# Fitting a nanobody to an HxlR family regulator

The target is a transcriptional regulator of the HxlR family from Terriglobus roseus, and the binder is a nanobody of 125 residues.

Target sequence: MPVDRKRFSSCPIERTLAVLSGRWKAVVVLNLFSGSKRYSDLLRHATGVTERVLTQVLRELEEDGVVQKTDGFWRLTELGFNLIAAMNGLLAWGVQHANALPER

Starting nanobody: QVQLVESGGGLVQTGGSLRLSCAASGRTLSDYNVGWFRQAPGKEREFVSSILVPNDRTFYANSVKGRFTISRDNAKNTVYLQMNSLKAEDTAVYYCAAIDASTPFFRIPGFYEYWGQGTQVTVSS

In silico complex, binder last:
Amino acid sequence: MPVDRKRFSSCPIERTLAVLSGRWKAVVVLNLFSGSKRYSDLLRHATGVTERVLTQVLRELEEDGVVQKTDGFWRLTELGFNLIAAMNGLLAWGVQHANALPER
Amino acid sequence: QVQLVESGGGLVQTGGSLRLSCAASGRTLSDYNVGWFRQAPGKEREFVSSILVPNDRTFYANSVKGRFTISRDNAKNTVYLQMNSLKAEDTAVYYCAAIDASTPFFRIPGFYEYWGQGTQVTVSS
């Protein structure tokens, strides 16, 4: 059974963070940027992820409308590409302030 | 190696239009995501627009959305930026840049490998 996901309040930032919650959500989304991939390709590219975790991550991203599966391939939706565009802003912030951020 | 040359800049009045071109040589742009960036005096280079391969998916900075349109002509190995309803704050040097299509960081100038020399756009009131 899929893992139930908490619903957050109407606060947009909390809803956004829930979409990317967990270790592997961002990794999978970024890996699909270069093109659609089979499950086995995603498993190979996301070093250290287990099959159970990857399966859960893909289900949750699909429920959120970020990815979709067609003919055995996983791909980003329009929402998924817009999410990557937003992640670019966060990455830029992280790079700019790397020396101020704790590494643990 | 990709060489990029911007053209089409110039002086225009507020409300006017310009079309910028980014012509590539050395390699085809069909394997690259292309971005337009701009830099006004005293400011940092900022993202304007991008067009992604293979499906020509487009993205725009909020400040230009609805006014600017990016497009690609693979036969001419050229990317265009149609700029309508120009405002004084659009005054800047505009740069086109290319990044490998597999790199997801298409809004961040520091990840772009190839850059043009820039073309000046000046919007007078």

Numbering runs sequentially along each chain, without an antibody scheme. The site is a helical surface made of the target's Leu30, Phe33, Ser34, Glu78, Phe81, Asn82, Ile84, Ala85, Met87, Asn88, Leu91 and Ala92, which the nanobody meets with its CDR2 and CDR3 loops.

All structures and binding effects here are computed, not measured. Each mutant adds one substitution to the running best, initially the starting nanobody.

1. Would the CDR3 mutant threonine 103 to asparagine be predicted to bind less well than the running best? No, it is predicted to bind better, and it becomes the running best. Both side chains only graze the target's Phe33, so the contacts don't explain the gain.

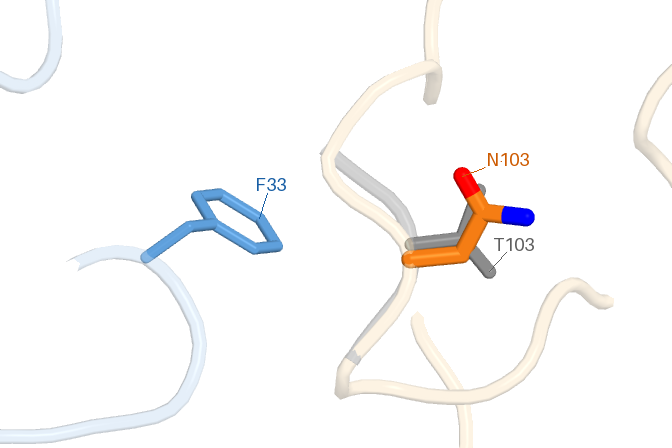
Threonine 103 to asparagine beside the target's Phe33, with the old side chain gray, the new one orange and target residues blue. Each close-up shows one of several predicted models, with close polar atoms joined by dashes; the text follows the consensus of the predictions, so the two can differ.

2. Can I order serine 102 to lysine without worrying about a predicted loss of binding? Yes, binding is expected to hold steady. This CDR3 serine brushes the target's Phe33 and Ser34, while the longer lysine settles against Ser34 alone. The closer contact brings no clear benefit, and serine stays.

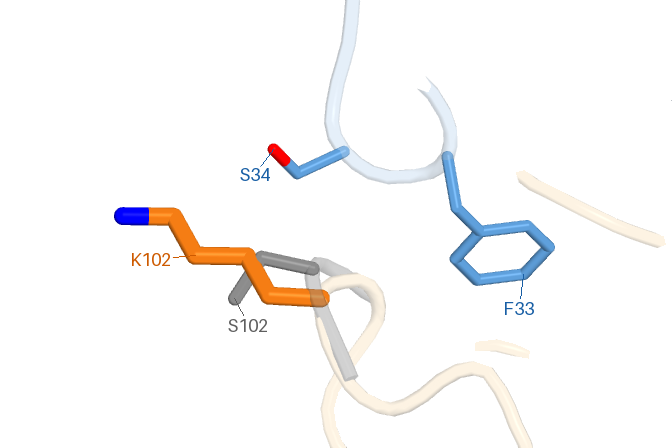
Serine 102 to lysine, with the target's Phe33 and Ser34.

3. What does phenylalanine 105 to tyrosine do to modelled binding? Nothing notable, so the running best is unchanged. The CDR3 phenylalanine rests on the target's Leu91, and tyrosine reaches Leu30 as well. Perhaps the cost of placing a polar hydroxyl near leucines offsets the extra contact.

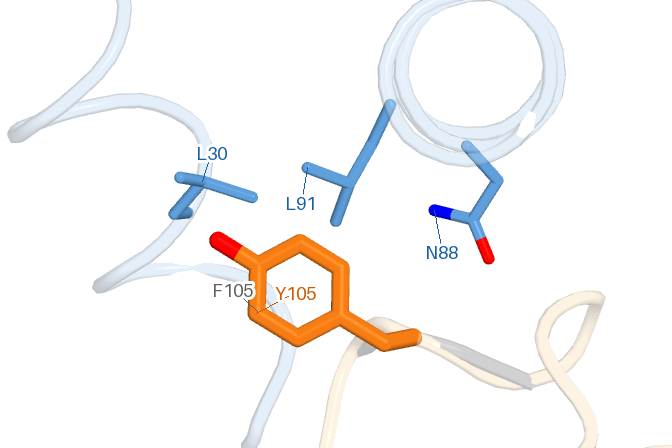
Phenylalanine 105 to tyrosine, with the target's Leu30, Asn88 and Leu91.

4. Does arginine 57 to serine tend to improve or spoil predicted binding? It spoils it badly, and the mutant is dropped. In CDR2, Arg57 forms a salt bridge with the target's Glu78 and lies against Phe81. With serine, the nanobody has no reliable modelled position on the target. A short, neutral side chain presumably supplies neither the charge nor the reach.

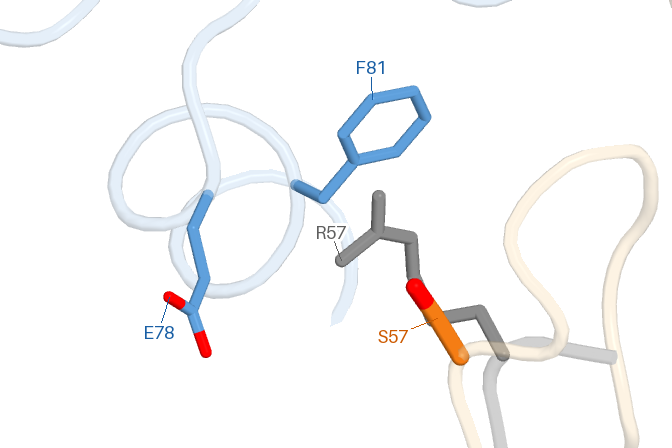
Arginine 57 to serine, with the target's Glu78 and Phe81.

5. Is arginine 57 to lysine bad news for predicted binding? Yes, though less so than serine, and arginine stays. Lysine keeps both the salt bridge to the target's Glu78 and the contact with Phe81, so positive charge alone seems insufficient. Arginine's flat guanidinium group may pair better with the carboxylate and sit better against the aromatic ring.

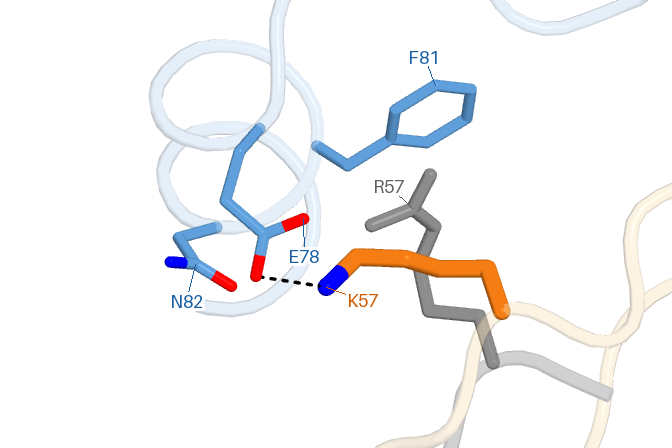
Arginine 57 to lysine, with the target's Glu78, Phe81 and Asn82.

6. Where does proline 104 to valine stand relative to the running best in predicted binding? Behind it, so proline is retained. Both residues, here in CDR3, lean on the target's Leu30 and Phe33 and make a backbone hydrogen bond to Asn88. With the same partners on either side, the loss may come from giving up the ring that restrains the loop's backbone.

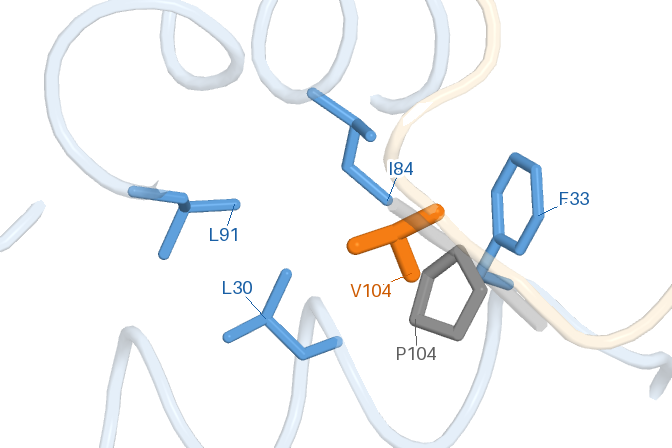
Proline 104 to valine, with the target's Leu30, Phe33, Ile84 and Leu91.

7. Would proline 104 to isoleucine be expected to bind less well than the running best? Yes, much less well, and it is set aside. Proline's fit against the target's Leu30, Phe33 and Asn88 gives way to a complex that cannot be modelled with confidence. Isoleucine is only a carbon larger than valine, which suggests that room is tight here.

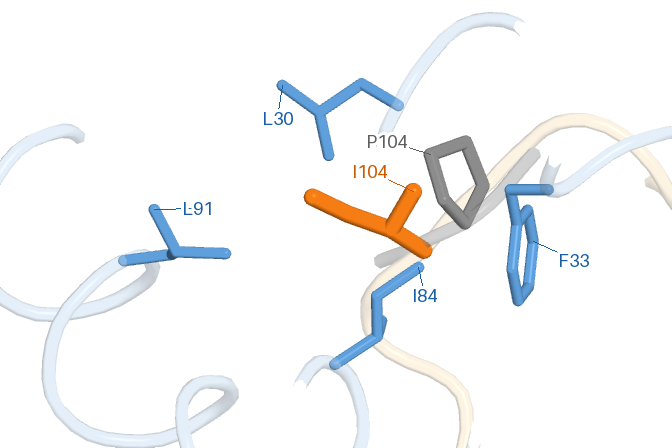
Proline 104 to isoleucine, with the target's Leu30, Phe33, Ile84 and Leu91.

8. Can I order phenylalanine 105 to tryptophan without risking predicted binding? Yes, binding is expected to improve, and this mutant, which also carries Asn103, becomes the running best. Phenylalanine lies on the target's Leu91, whereas tryptophan spreads across Leu30, Met87, Asn88 and Leu91. Its broad double ring probably covers this largely hydrophobic patch more fully than phenylalanine or tyrosine can.

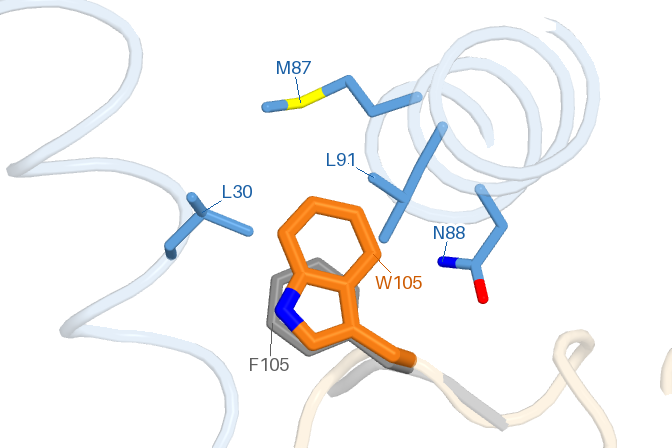
Phenylalanine 105 to tryptophan, with the target's Leu30, Met87, Asn88 and Leu91.

9. What does phenylalanine 106 to glutamate do to computed binding? It weakens it sharply, and the substitution is discarded. Phe106 in CDR3 sits against the target's Phe33 and Ala85 while its backbone hydrogen bonds to Asn88. The glutamate mutant yields no trustworthy binding arrangement. The likely trouble is trading an aromatic ring for a charge on a nonpolar surface.

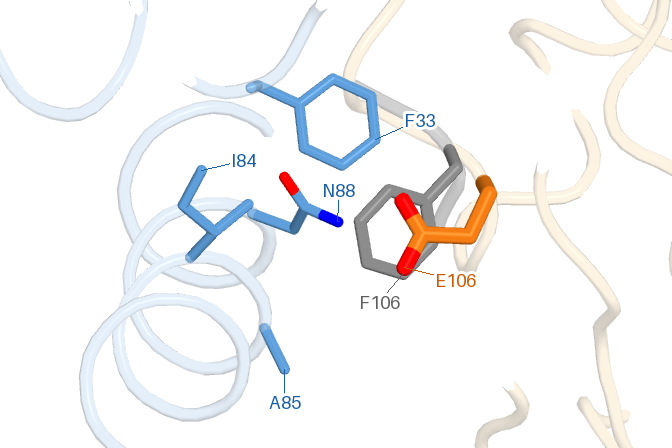
Phenylalanine 106 to glutamate, with the target's Phe33, Ile84, Ala85 and Asn88.

10. Does isoleucine 108 to valine tend to help or harm predicted binding? It seems to do neither, and isoleucine stays. In the running best, this CDR3 residue touches the target's Asn88 and Ala92, while the shorter valine keeps only Ala92. The side chain's contact with Asn88 appears to be dispensable.

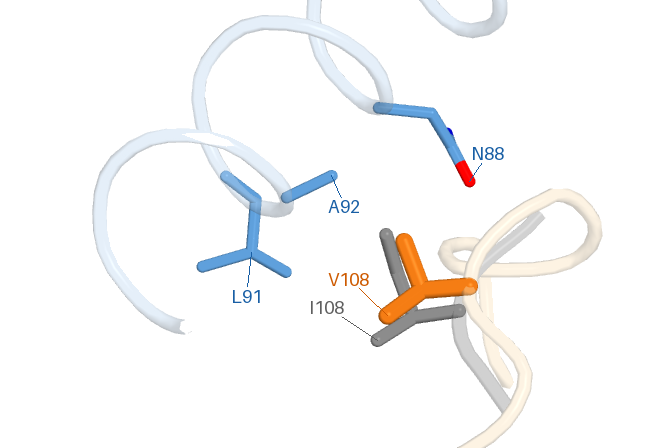
Isoleucine 108 to valine, with the target's Asn88, Leu91 and Ala92.

11. Is isoleucine 108 to proline bad news for modelled binding? Yes, very bad news, and it goes no further. Proline touches the target's Leu91 and Ala92 in place of Asn88 and Ala92, but the nanobody shifts, and its CDR2 residue Phe59 loses contact with the target's Phe81. Since valine is tolerated, the likelier cause is proline's constraint on the backbone rather than its smaller size.

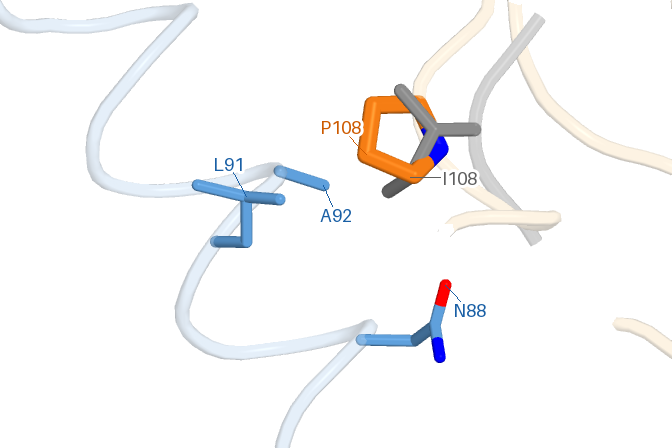
Isoleucine 108 to proline, with the target's Asn88, Leu91 and Ala92.

12. Where does glycine 110 to glutamate place in predicted binding? Level with the running best, which keeps its glycine. Gly110 in CDR3 has no consistent contact with the target, and glutamate only skims the target's Val95. The position seems peripheral enough to take a charge without gaining from it.

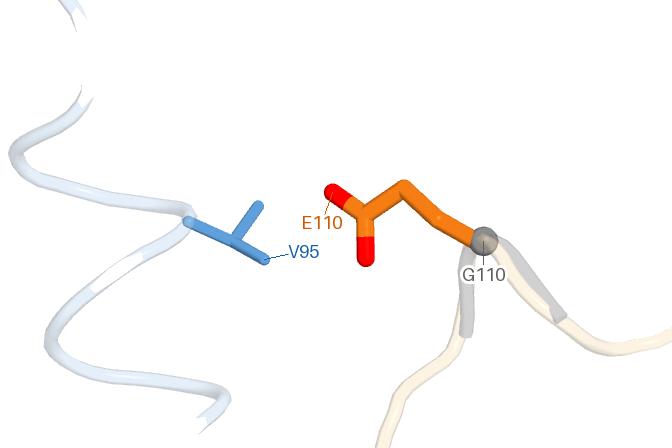
Glycine 110 to glutamate, with the target's Val95.

13. Would serine 102 to lysine, now alongside Trp105, be predicted to bind less well than the running best? No, about as well, and serine again stays. As before, light touches on the target's Phe33 and Ser34 become firmer contact with Ser34. The nearby tryptophan does not appear to change what this position needs.

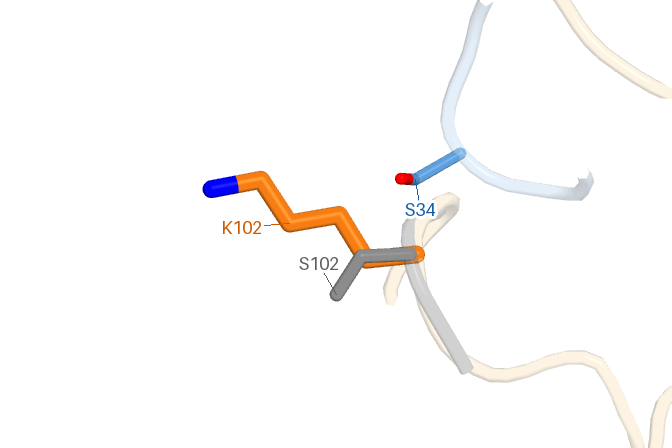
Serine 102 to lysine, with the target's Ser34.

14. Can I order phenylalanine 106 to valine and expect binding to hold? No, predicted binding drops steeply, so phenylalanine remains. The ring's contact with the target's Phe33 and Ala85 is replaced by an uncertain placement of the whole nanobody. Valine is nonpolar yet fails like glutamate, which suggests that the ring's size and shape matter as well as its hydrophobicity.

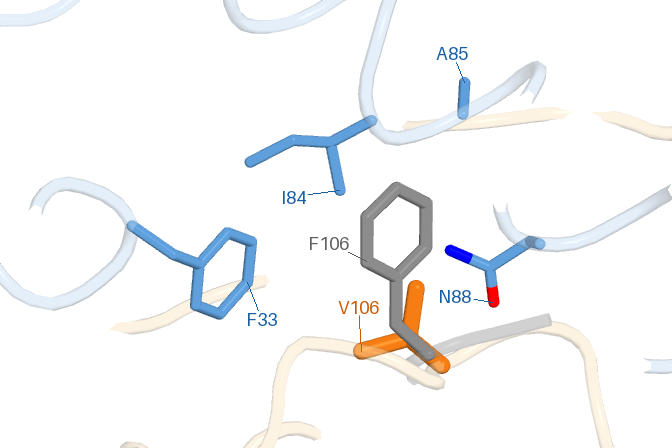
Phenylalanine 106 to valine, with the target's Phe33, Ile84, Ala85 and Asn88.

15. What does proline 104 to phenylalanine do to predicted binding? It weakens it greatly, and the running best stands. Proline nestles against the target's Leu30 and Phe33, but the phenylalanine mutant finds no dependable fit. Together with valine and isoleucine, this points to a cramped spot that suits a compact, rigid residue.

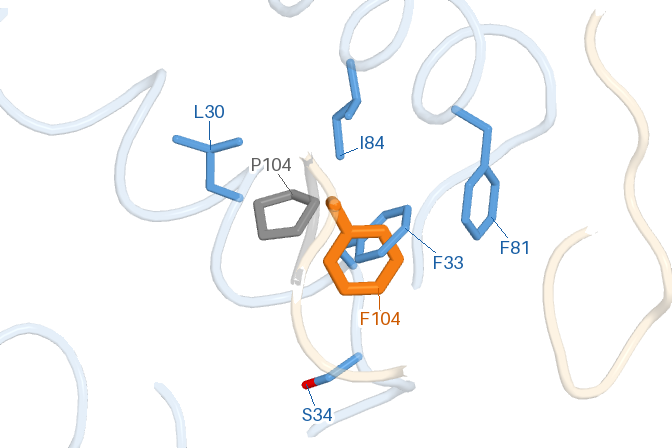
Proline 104 to phenylalanine, overlaid on the running best's pose, with the target's Leu30, Phe33, Ser34, Phe81 and Ile84.

16. Does arginine 107 to methionine tend to improve or spoil computed binding? It improves it, and this mutant becomes the running best. Both residues lie against the target's Ala85 and Asn88 and make a backbone hydrogen bond to Asn88, so the contacts alone don't account for the difference. Arginine has no salt bridge at this CDR3 position, and methionine may offer similar packing without an unpaired charge.

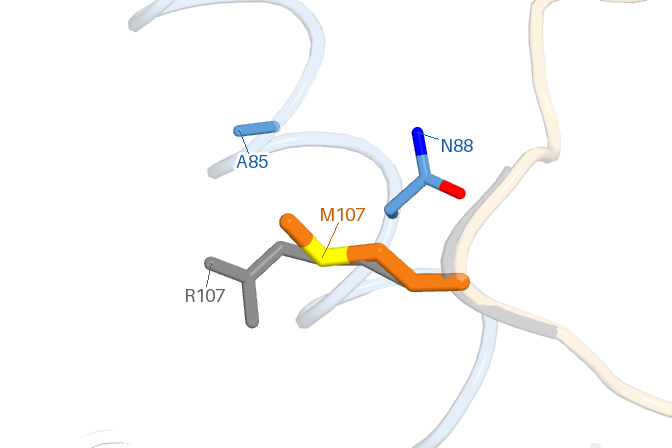
Arginine 107 to methionine, with the target's Ala85 and Asn88.

The best design overall combines threonine 103 to asparagine, phenylalanine 105 to tryptophan and arginine 107 to methionine. It is predicted to bind far better than the starting nanobody, with a confidently modelled interface.

Final nanobody: QVQLVESGGGLVQTGGSLRLSCAASGRTLSDYNVGWFRQAPGKEREFVSSILVPNDRTFYANSVKGRFTISRDNAKNTVYLQMNSLKAEDTAVYYCAAIDASNPWFMIPGFYEYWGQGTQVTVSS

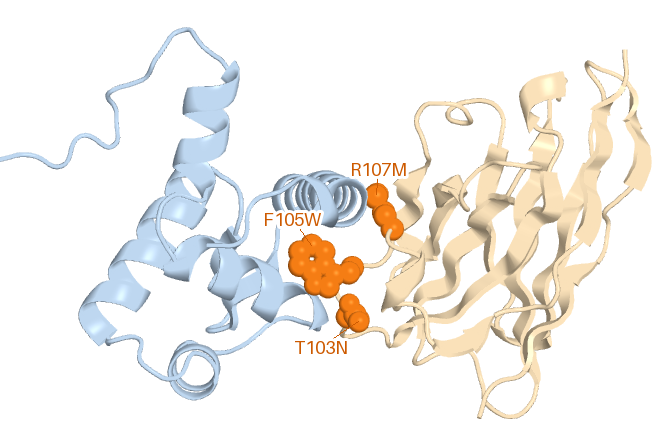
The final complex, with the target pale blue, the binder pale orange and side chains that differ from the start shown as orange spheres.

So what does this target want from a binder? The predictions favor a mostly nonpolar CDR3 stretch: compact proline at 104 against the target's Leu30 and Phe33, broad tryptophan at 105 over Leu30, Met87 and Leu91, phenylalanine at 106 on Phe33 and Ala85, and neutral methionine at 107. The backbones of binder residues 104, 106 and 107 all hydrogen bond to the target's Asn88. In CDR2, the predictions favor arginine at 57, paired with the target's Glu78 and resting on Phe81. The binder's Leu52, Phe59 and Phe111 add hydrophobic contacts but are untested.

Asparagine is preferred to threonine at binder position 103 for reasons that remain unclear. Position 108 accepts isoleucine or valine, and 102 and 110 tolerate the charged residues tried. The predictions argue against shortening Arg57, even to lysine, putting bulkier residues in place of Pro104, removing the ring at 106, or introducing proline at 108.